# Antibody mutations at the interface with a helix-turn-helix domain-containing protein

The target was a helix-turn-helix domain-containing protein from Candidatus Ornithospirochaeta, possibly a single domain of it.

Target sequence: MEERTTSLRHRIPTEKRQECLKLFEQGYGYKKTAQLAGLNTYTVREYKRRFAAGDNSWAYRGGITV

Starting Fv, numbered sequentially along each chain: VH: EVHLLESGGNLVQPGGSLRLSCAASGFTLSDYDSSWVRQAPGKGLEWVSGVDSKTGSTDYADAVKGRFTITRDNSKNTLYLQMNSLRAEDTAIYYCAKIDKIKGDYVMTSWGQGTLVTVSS VL: DIQMTQSPSSLSASVGDRVTITCQASQDIDDFLAWYQQKPGKAPELRIYDADTLHTGVPSRFSGSGSGTDFTFTISSLQPEDIATYYCQQPLLKVWTFGPGTKVDIK

The predicted pose of the binder on its target:
Amino acid sequence: MEERTTSLRHRIPTEKRQECLKLFEQGYGYKKTAQLAGLNTYTVREYKRRFAAGDNSWAYRGGITV
Amino acid sequence: EVHLLESGGNLVQPGGSLRLSCAASGFTLSDYDSSWVRQAPGKGLEWVSGVDSKTGSTDYADAVKGRFTITRDNSKNTLYLQMNSLRAEDTAIYYCAKIDKIKGDYVMTSWGQGTLVTVSS
Amino acid sequence: DIQMTQSPSSLSASVGDRVTITCQASQDIDDFLAWYQQKPGKAPELRIYDADTLHTGVPSRFSGSGSGTDFTFTISSLQPEDIATYYCQQPLLKVWTFGPGTKVDIK
Repeated sequence: MEERTTSLRHRIPTEKRQECLKLFEQGYGYKKTAQLAGLNTYTVREYKRRFAAGDNSWAYRGGITV
Repeated sequence: EVHLLESGGNLVQPGGSLRLSCAASGFTLSDYDSSWVRQAPGKGLEWVSGVDSKTGSTDYADAVKGRFTITRDNSKNTLYLQMNSLRAEDTAIYYCAKIDKIKGDYVMTSWGQGTLVTVSS
Repeated sequence: DIQMTQSPSSLSASVGDRVTITCQASQDIDDFLAWYQQKPGKAPELRIYDADTLHTGVPSRFSGSGSGTDFTFTISSLQPEDIATYYCQQPLLKVWTFGPGTKVDIK
């Protein structure tokens, strides 16, 4: 698929982002969450920073493109 | 070479105002977040204020909210701290710091030498 | 706000000694922790970020460890130029906060 070319940013599926939110709410750190969700560790670290600030908008429609 | 140079520290009376400047060289100020950190004589470091380079959003420590304003002048590559309604407890050396974003973390990688503010009657 | 504490408040050690400083956060901050060194009369300088990553140019005798709420900063062999106050700092939540500092002197 054309969206998989190496020069373009990949959009992380909403279901994966919501998985991260669930794991953070259960008390997991960003490294374990990234491992369990199969996502880039530094992307999930950014999600954790926003989660810690009370911002969960990244887990829903209109979230971060990576 | 990255350098930050603070100026404008002075002796002022309680209730007075002062504007600090932080001249940046070796990098473009608008490309990086910036912050002010202060240190009272003989005391530890206290974060005062920061500005997001992309959004211009600002944050302040509770002790200075409503009295201090962080601003930038990108044409002069300079960060400012406007300090109003100064109190004795604002007496400190004020540092500016360049913030790098490294792998999802924010790090104060370069600091100026500081400028002394003394609030005394 | 995230409160940071450090232990000890000061220490005195001989050249070549192993020095250990601890830092505690009032809530889980993962590895969002930096260590700054401030030599007398000087501005602070970054030594460690992400709890355990040495900043460029920092000597290998410095190390950091920990995650969550408990963190450690170690100088494996203290040198005269390491006389300074060391601060931990969390960059996870605004307002950013520092520990109270640990003063390190040579006997």

All structures and binding outcomes described here were computed rather than measured.

## CDR-H3 and CDR-L3

In trial 1, VH Y106W left predicted binding about the same, and the starting design remained the template. The tyrosine in CDR-H3 had rested against target R49, and tryptophan did likewise. Either aromatic ring can lie along an arginine side chain, and the larger one apparently added nothing.

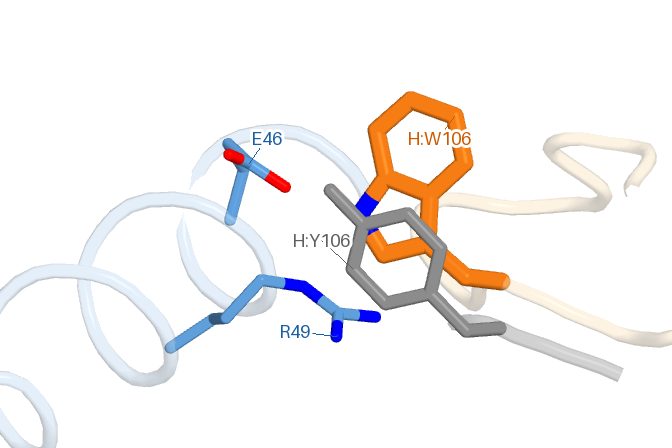
VH Y106W near target E46 and R49, with the old side chain gray, the new one orange and the target's residues blue. Dashes in these pictures mark polar contacts in a single prediction; a bond that most other predictions lack is treated as absent in the text.

Trial 2 combined VH K103Y with VL L93R and ranked worse. In the template, VH K103 lay against target Y42, while VL L93 in CDR-L3 covered target A52 and A53. The variant could not be placed reliably on the target, so its contacts were unknown, and neither mutation could be singled out.

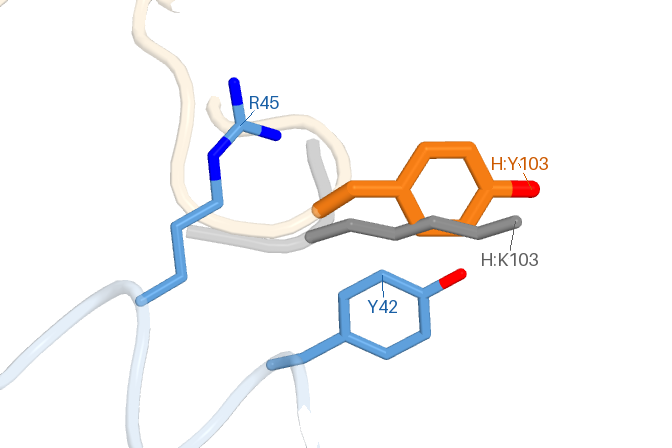
VH K103Y near target Y42 and R45, with the variant superimposed on the template's pose.

VL L92H, in trial 3, was predicted to weaken binding. The leucine had made nonpolar contact with target R49 and A52, and with histidine no dependable binding mode emerged. A polar ring may be a poor match for an alanine methyl group and the hydrocarbon stem of an arginine.

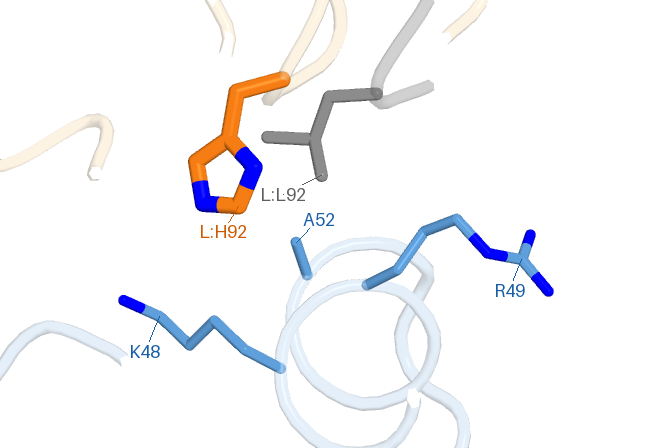
VL L92H beside target K48, R49 and A52.

With VH I99S/K103R in trial 4, computed binding went up sharply, and this variant became the template. Neither isoleucine nor serine at VH 99 touched the target consistently, and VH R103 lay against target Y42 as the lysine had. Elsewhere, the backbone hydrogen bonds from VH G104 and VL P91 to target R49 disappeared, and VH K101 came close to that residue's like charge.

These contacts did not explain the gain. Arginine's flat guanidinium group may suit a tyrosine ring, or serine may have altered the shape of CDR-H3, but the mutations were not tested separately.

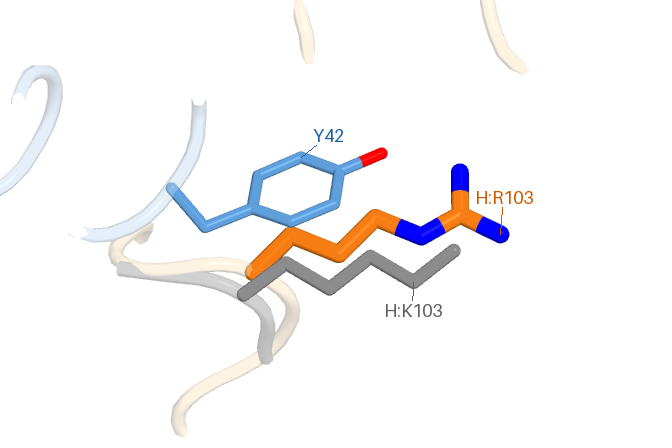
VH K103R next to target Y42.

Trial 5, VL L92Y, came out behind in the prediction. Tyrosine reached target R49 and A52 just as leucine had, but the binding mode shifted. VL D30 lost its contact with target G29 and its hydrogen bond to the target Y30 backbone, while VH K101 moved away from target R49. Taken with the histidine result, this suggested that a rigid ring fitted less well here than leucine's branched chain.

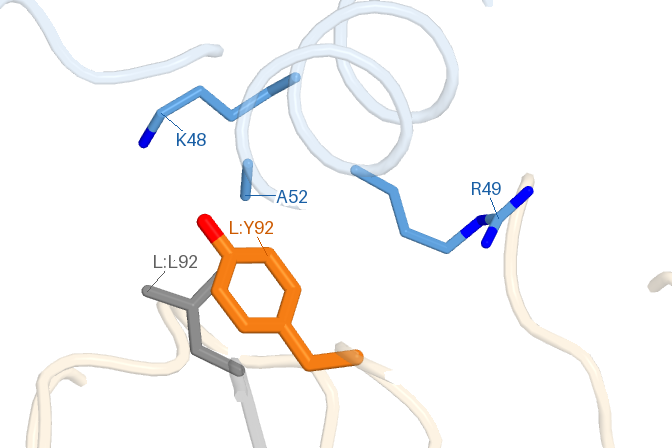
VL L92Y beside target K48, R49 and A52.

## The loops facing target Y30, K31 and Y42

In trial 6, VH R103M/VL D31W ranked far worse. Methionine did not hold arginine's contact with target Y42. In CDR-L1, VL D31 had hydrogen-bonded to target Y30 and formed salt bridges with target K31 and R45, whereas tryptophan only rested on Y30 and K31.

The Fv also shifted, breaking the salt bridge between VH K101 and target E46, and VH D105 exchanged target R45 for R49 as its partner. VL F32 gained contact with target K48. The penalty could have come from either mutation or both.

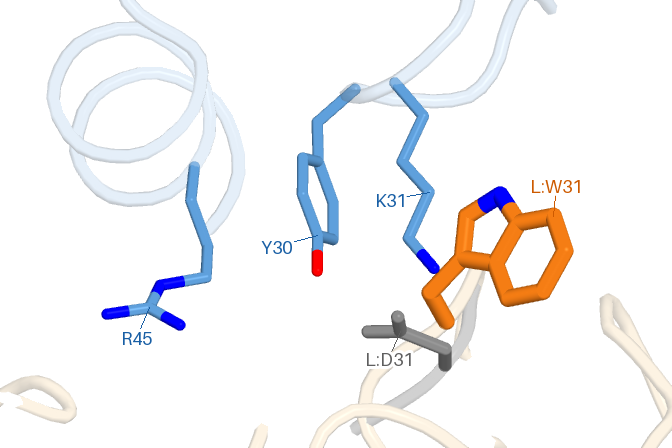
VL D31W among target Y30, K31 and R45.

VH R103S alone, in trial 7, was expected to hurt binding. Serine still touched target Y42, and target R49 gained a backbone hydrogen bond with VH G104 and a salt bridge with VH D105. The decline despite these additions suggested that arginine's length or charge was useful in this template, although it did not show that arginine was better than the original lysine.

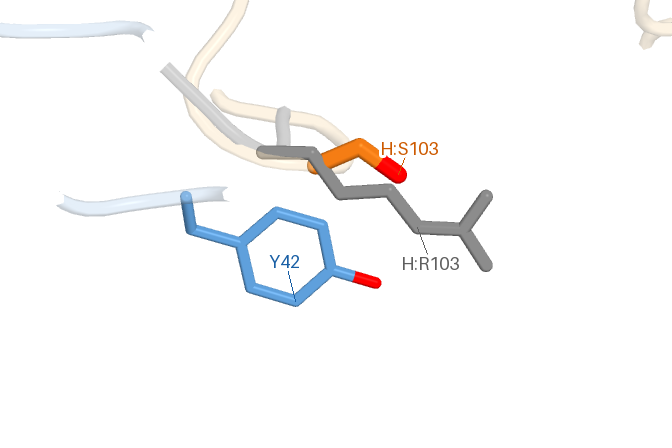
VH R103S next to target Y42.

Computed binding went up with VL D31S in trial 8, and the mutation was carried into the template. Serine only grazed target Y30 and K31, giving up the aspartate's hydrogen bond and salt bridges. Its neighbors, however, gained contacts: in CDR-L2, VL D50 hydrogen-bonded to target Y30 and VL D52 paired with target K31, while VL F32 reached target K48.

With VL D30, D50 and D52 nearby, the aspartate may have crowded an already acidic patch. A small neutral residue plausibly let the surrounding side chains engage the target more effectively.

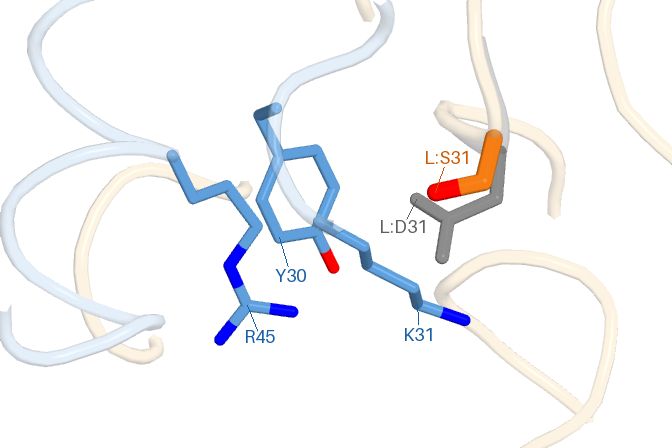
VL D31S among target Y30, K31 and R45.

## The VL surface from target A53 to Y30

Trial 9 tested VL L93R by itself, and it ranked worse. Leucine had covered both target A52 and A53, but arginine touched only A52. Alanines offer a charged group no partner, so a compact hydrophobic residue probably suited them better. This mutation may therefore have contributed to the result of trial 2.

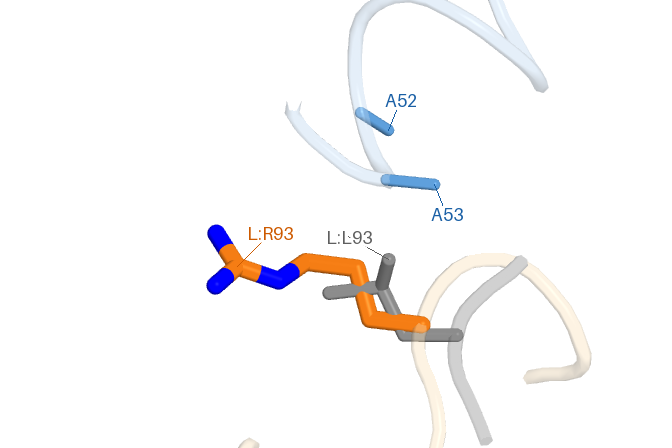
VL L93R beside target A52 and A53.

VL S31W/F32Q, in trial 10, was predicted to weaken binding greatly. VL S31 had made only light contact with target Y30 and K31, but VL F32 had sat among target Y30, R45, K48 and R49. The variant's position on the target was too uncertain to assign new contacts. Losing a central aromatic ring and adding bulk next door were both plausible causes, and the trial did not separate them.

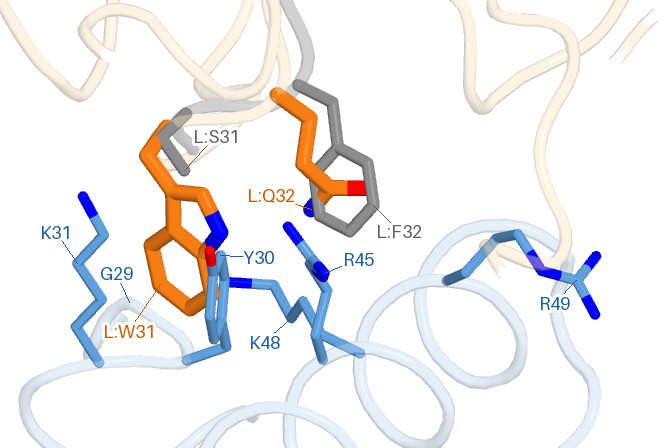
VL S31W/F32Q near target G29, Y30, K31, R45, K48 and R49, with the variant overlaid on the template's pose.

## CDR-H3 along target Y42 to R49

In trial 11, VH I102R came out ahead in the prediction and was adopted into the template. Isoleucine had just brushed target R45, and arginine was similarly peripheral, near target Y42 and R45. VH D105 gained a backbone hydrogen bond to target R49 but approached the like charge of target E46, and VL S31 settled against target Y30. Meanwhile, VH K101 lost its salt bridge to target E46, and VH R103 left target Y42.

These mixed changes gave no clear explanation. Arginine may simply have suited an exposed position better than isoleucine, or helped the loop rearrange.

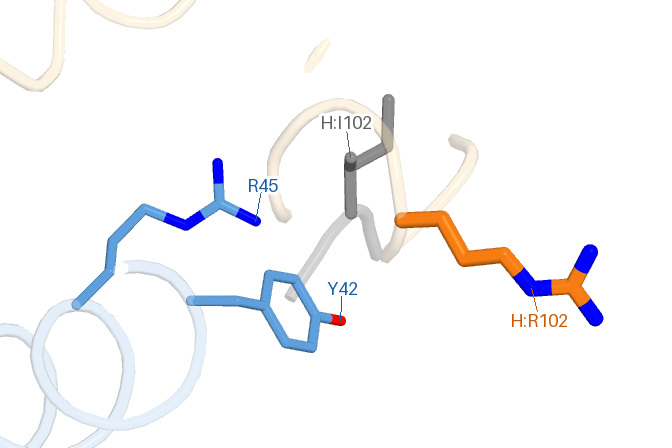
VH I102R near target Y42 and R45.

VH D105E made no appreciable difference to computed binding in trial 12, and the template kept aspartate. Glutamate still lay against target R49 and close to target E46, but lacked the aspartate's salt bridge and backbone hydrogen bond to R49. Those particular bonds thus appeared to be dispensable.

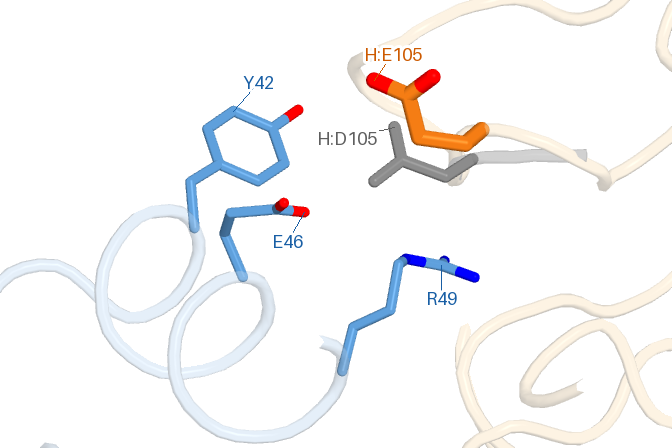
VH D105E near target Y42, E46 and R49.

## The VL loops and their acidic residues

Restoring the original aspartate with VL S31D, in trial 13, ranked worse. Like serine, it touched target Y30 and K31, and it added a salt bridge to K31. VH R103 also gained a backbone hydrogen bond to target R45. However, VL D50 lost its hydrogen bond to target Y30, and VH D105 lost its backbone bond to target R49. As in trial 8, a salt bridge at this position seemed not to repay the disturbance around it.

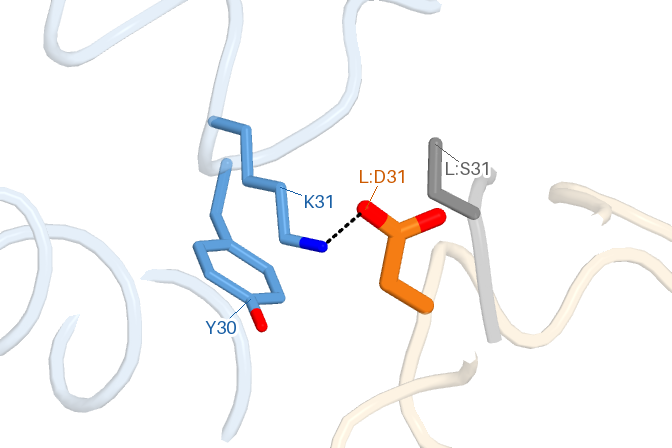
VL S31D beside target Y30 and K31.

In trial 14, computed binding went down steeply with VL D50W. Tryptophan preserved the backbone hydrogen bond to target K31 and the contact with target R45, but not the aspartate's salt bridge to R45 or its hydrogen bond to target Y30. The Fv moved, separating VL S31 from target K31 and breaking the backbone bonds from VH D105 and VL P91 to target R49. Lost charge and added bulk may both have mattered.

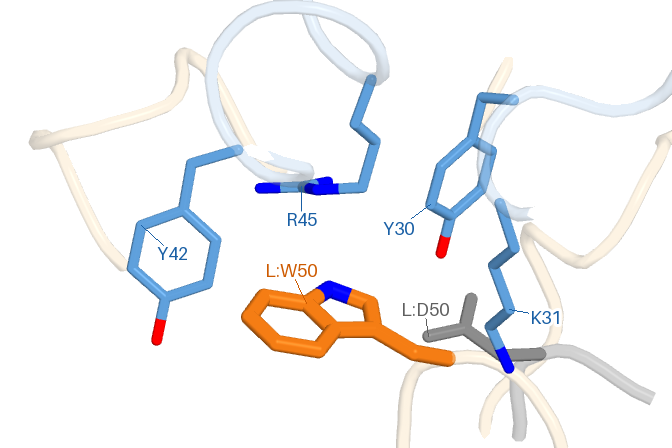
VL D50W among target Y30, K31, Y42 and R45.

VL L93P was expected to hurt in trial 15. Proline made no lasting contact with the target, leaving A52 and A53 without the leucine's cover. VH D105 gained a salt bridge to target R45 but lost its backbone bond to target R49, and VL D50 no longer hydrogen-bonded to target Y30. Proline probably lacked the necessary reach, and may also have constrained CDR-L3.

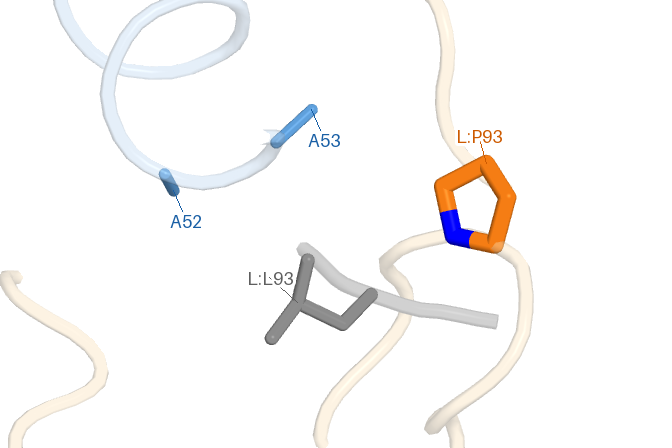
VL L93P beside target A52 and A53.

Trial 16, VL D30A, fell far behind in the prediction. The aspartate had nestled against target G29, Y30 and K48, hydrogen-bonding to the Y30 backbone and forming a salt bridge with K48. Alanine's methyl group can make neither bond, and the variant had no well-defined placement. This suggested that VL D30 anchored CDR-L1.

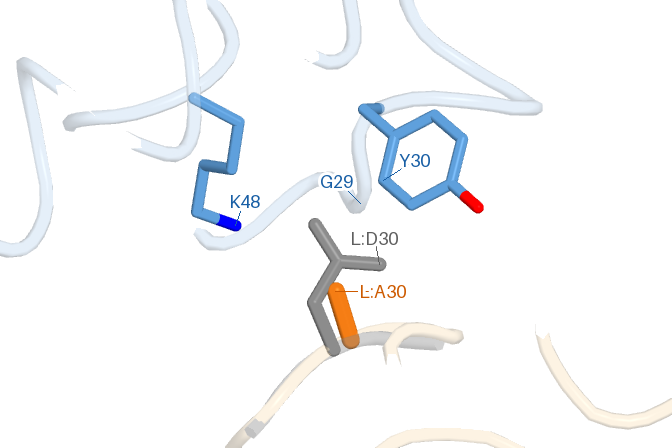
VL D30A near target G29, Y30 and K48, with the variant superimposed on the template's pose.

VH D33S/VL S31D ranked far worse in trial 17. VH 33, in CDR-H1, made no persistent target contact as either residue, and VL D31 again added a salt bridge to target K31. VH Y106 gained contact and a hydrogen bond with target R45, while VH D105 and VL P91 lost their backbone bonds to target R49. The drop exceeded that for VL S31D alone, suggesting an additional, indirect cost from VH D33S.

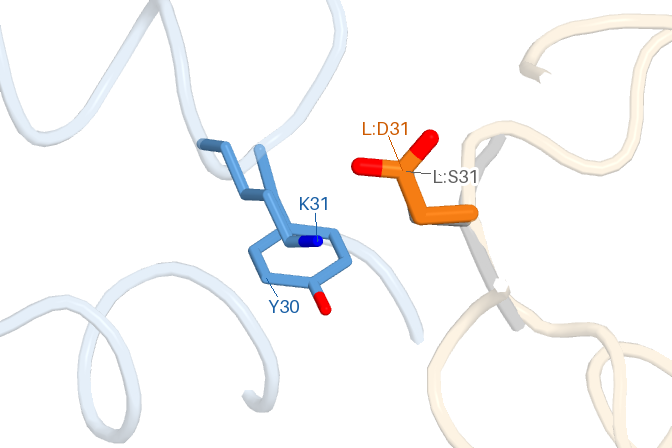
VL S31D next to target Y30 and K31.

In trial 18, VL D30Q was predicted to weaken binding severely. No trustworthy complex was obtained to compare with the aspartate's bonds to target Y30 and K48. Glutamine can form hydrogen bonds but is longer and uncharged. Together with the alanine result, this implied that the site needed aspartate's negative charge, its short reach, or both.

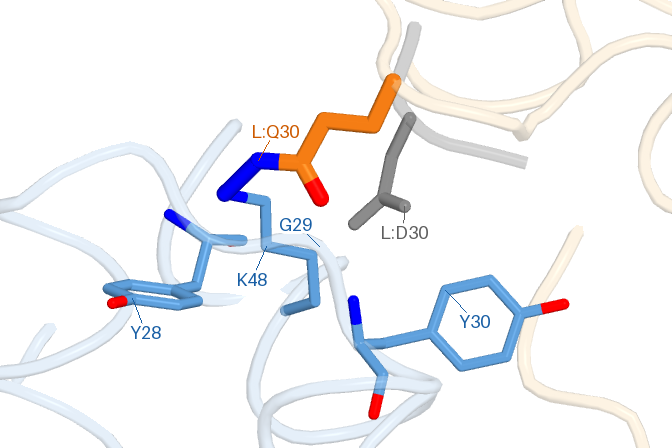
VL D30Q near target Y28, G29, Y30 and K48, shown in close-up.

## The resulting design and the target's preferences

The best design was the template from trial 11, carrying VH I99S/I102R/K103R and VL D31S. It ranked far better than the starting design, and its interface was predicted with confidence.

Final sequence: VH: EVHLLESGGNLVQPGGSLRLSCAASGFTLSDYDSSWVRQAPGKGLEWVSGVDSKTGSTDYADAVKGRFTITRDNSKNTLYLQMNSLRAEDTAIYYCAKSDKRRGDYVMTSWGQGTLVTVSS VL: DIQMTQSPSSLSASVGDRVTITCQASQDIDSFLAWYQQKPGKAPELRIYDADTLHTGVPSRFSGSGSGTDFTFTISSLQPEDIATYYCQQPLLKVWTFGPGTKVDIK

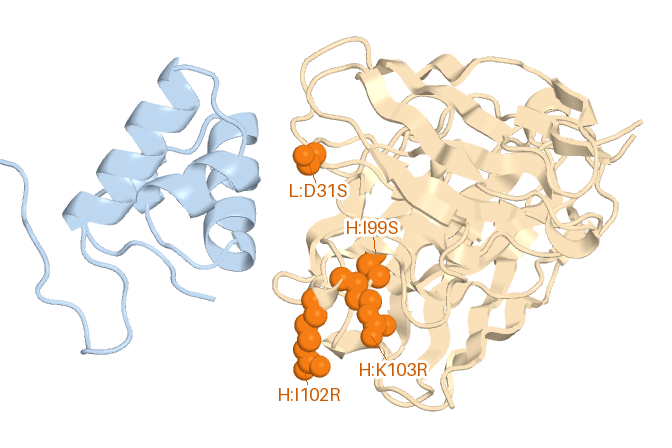
The whole final complex, with the target pale blue, the binder pale orange and the side chains that differ from the start shown as orange spheres.

The predictions favored an interface carried largely by VL, with acidic residues placed against a basic, mostly helical target surface. VL D30 paired with target K48 and the Y30 backbone, and VL D50 with target R45 and Y30; replacing either was very costly. VL D52 met target K31. The VL F32 ring lay among target Y30, R45, K48 and R49, although it was never mutated alone. Leucines were preferred at VL 92 and 93, over target A52 and A53, and serine was preferred to aspartate at VL 31.

In CDR-H3, VH K101 made backbone hydrogen bonds with target Y42 and R45, and either acid served at VH 105 against target R49. Tyrosine and tryptophan were about equal at VH 106. The favored loop also carried VH S99, R102 and R103, although none held a firm target contact in the final model.

The predictions argued against neutral residues at VL 30, tryptophan at VL 50, rings at VL 92, arginine or proline at VL 93, and shortening VH R103 to serine. They also disfavored an extra acid at VL 31, even though it formed a salt bridge with the target.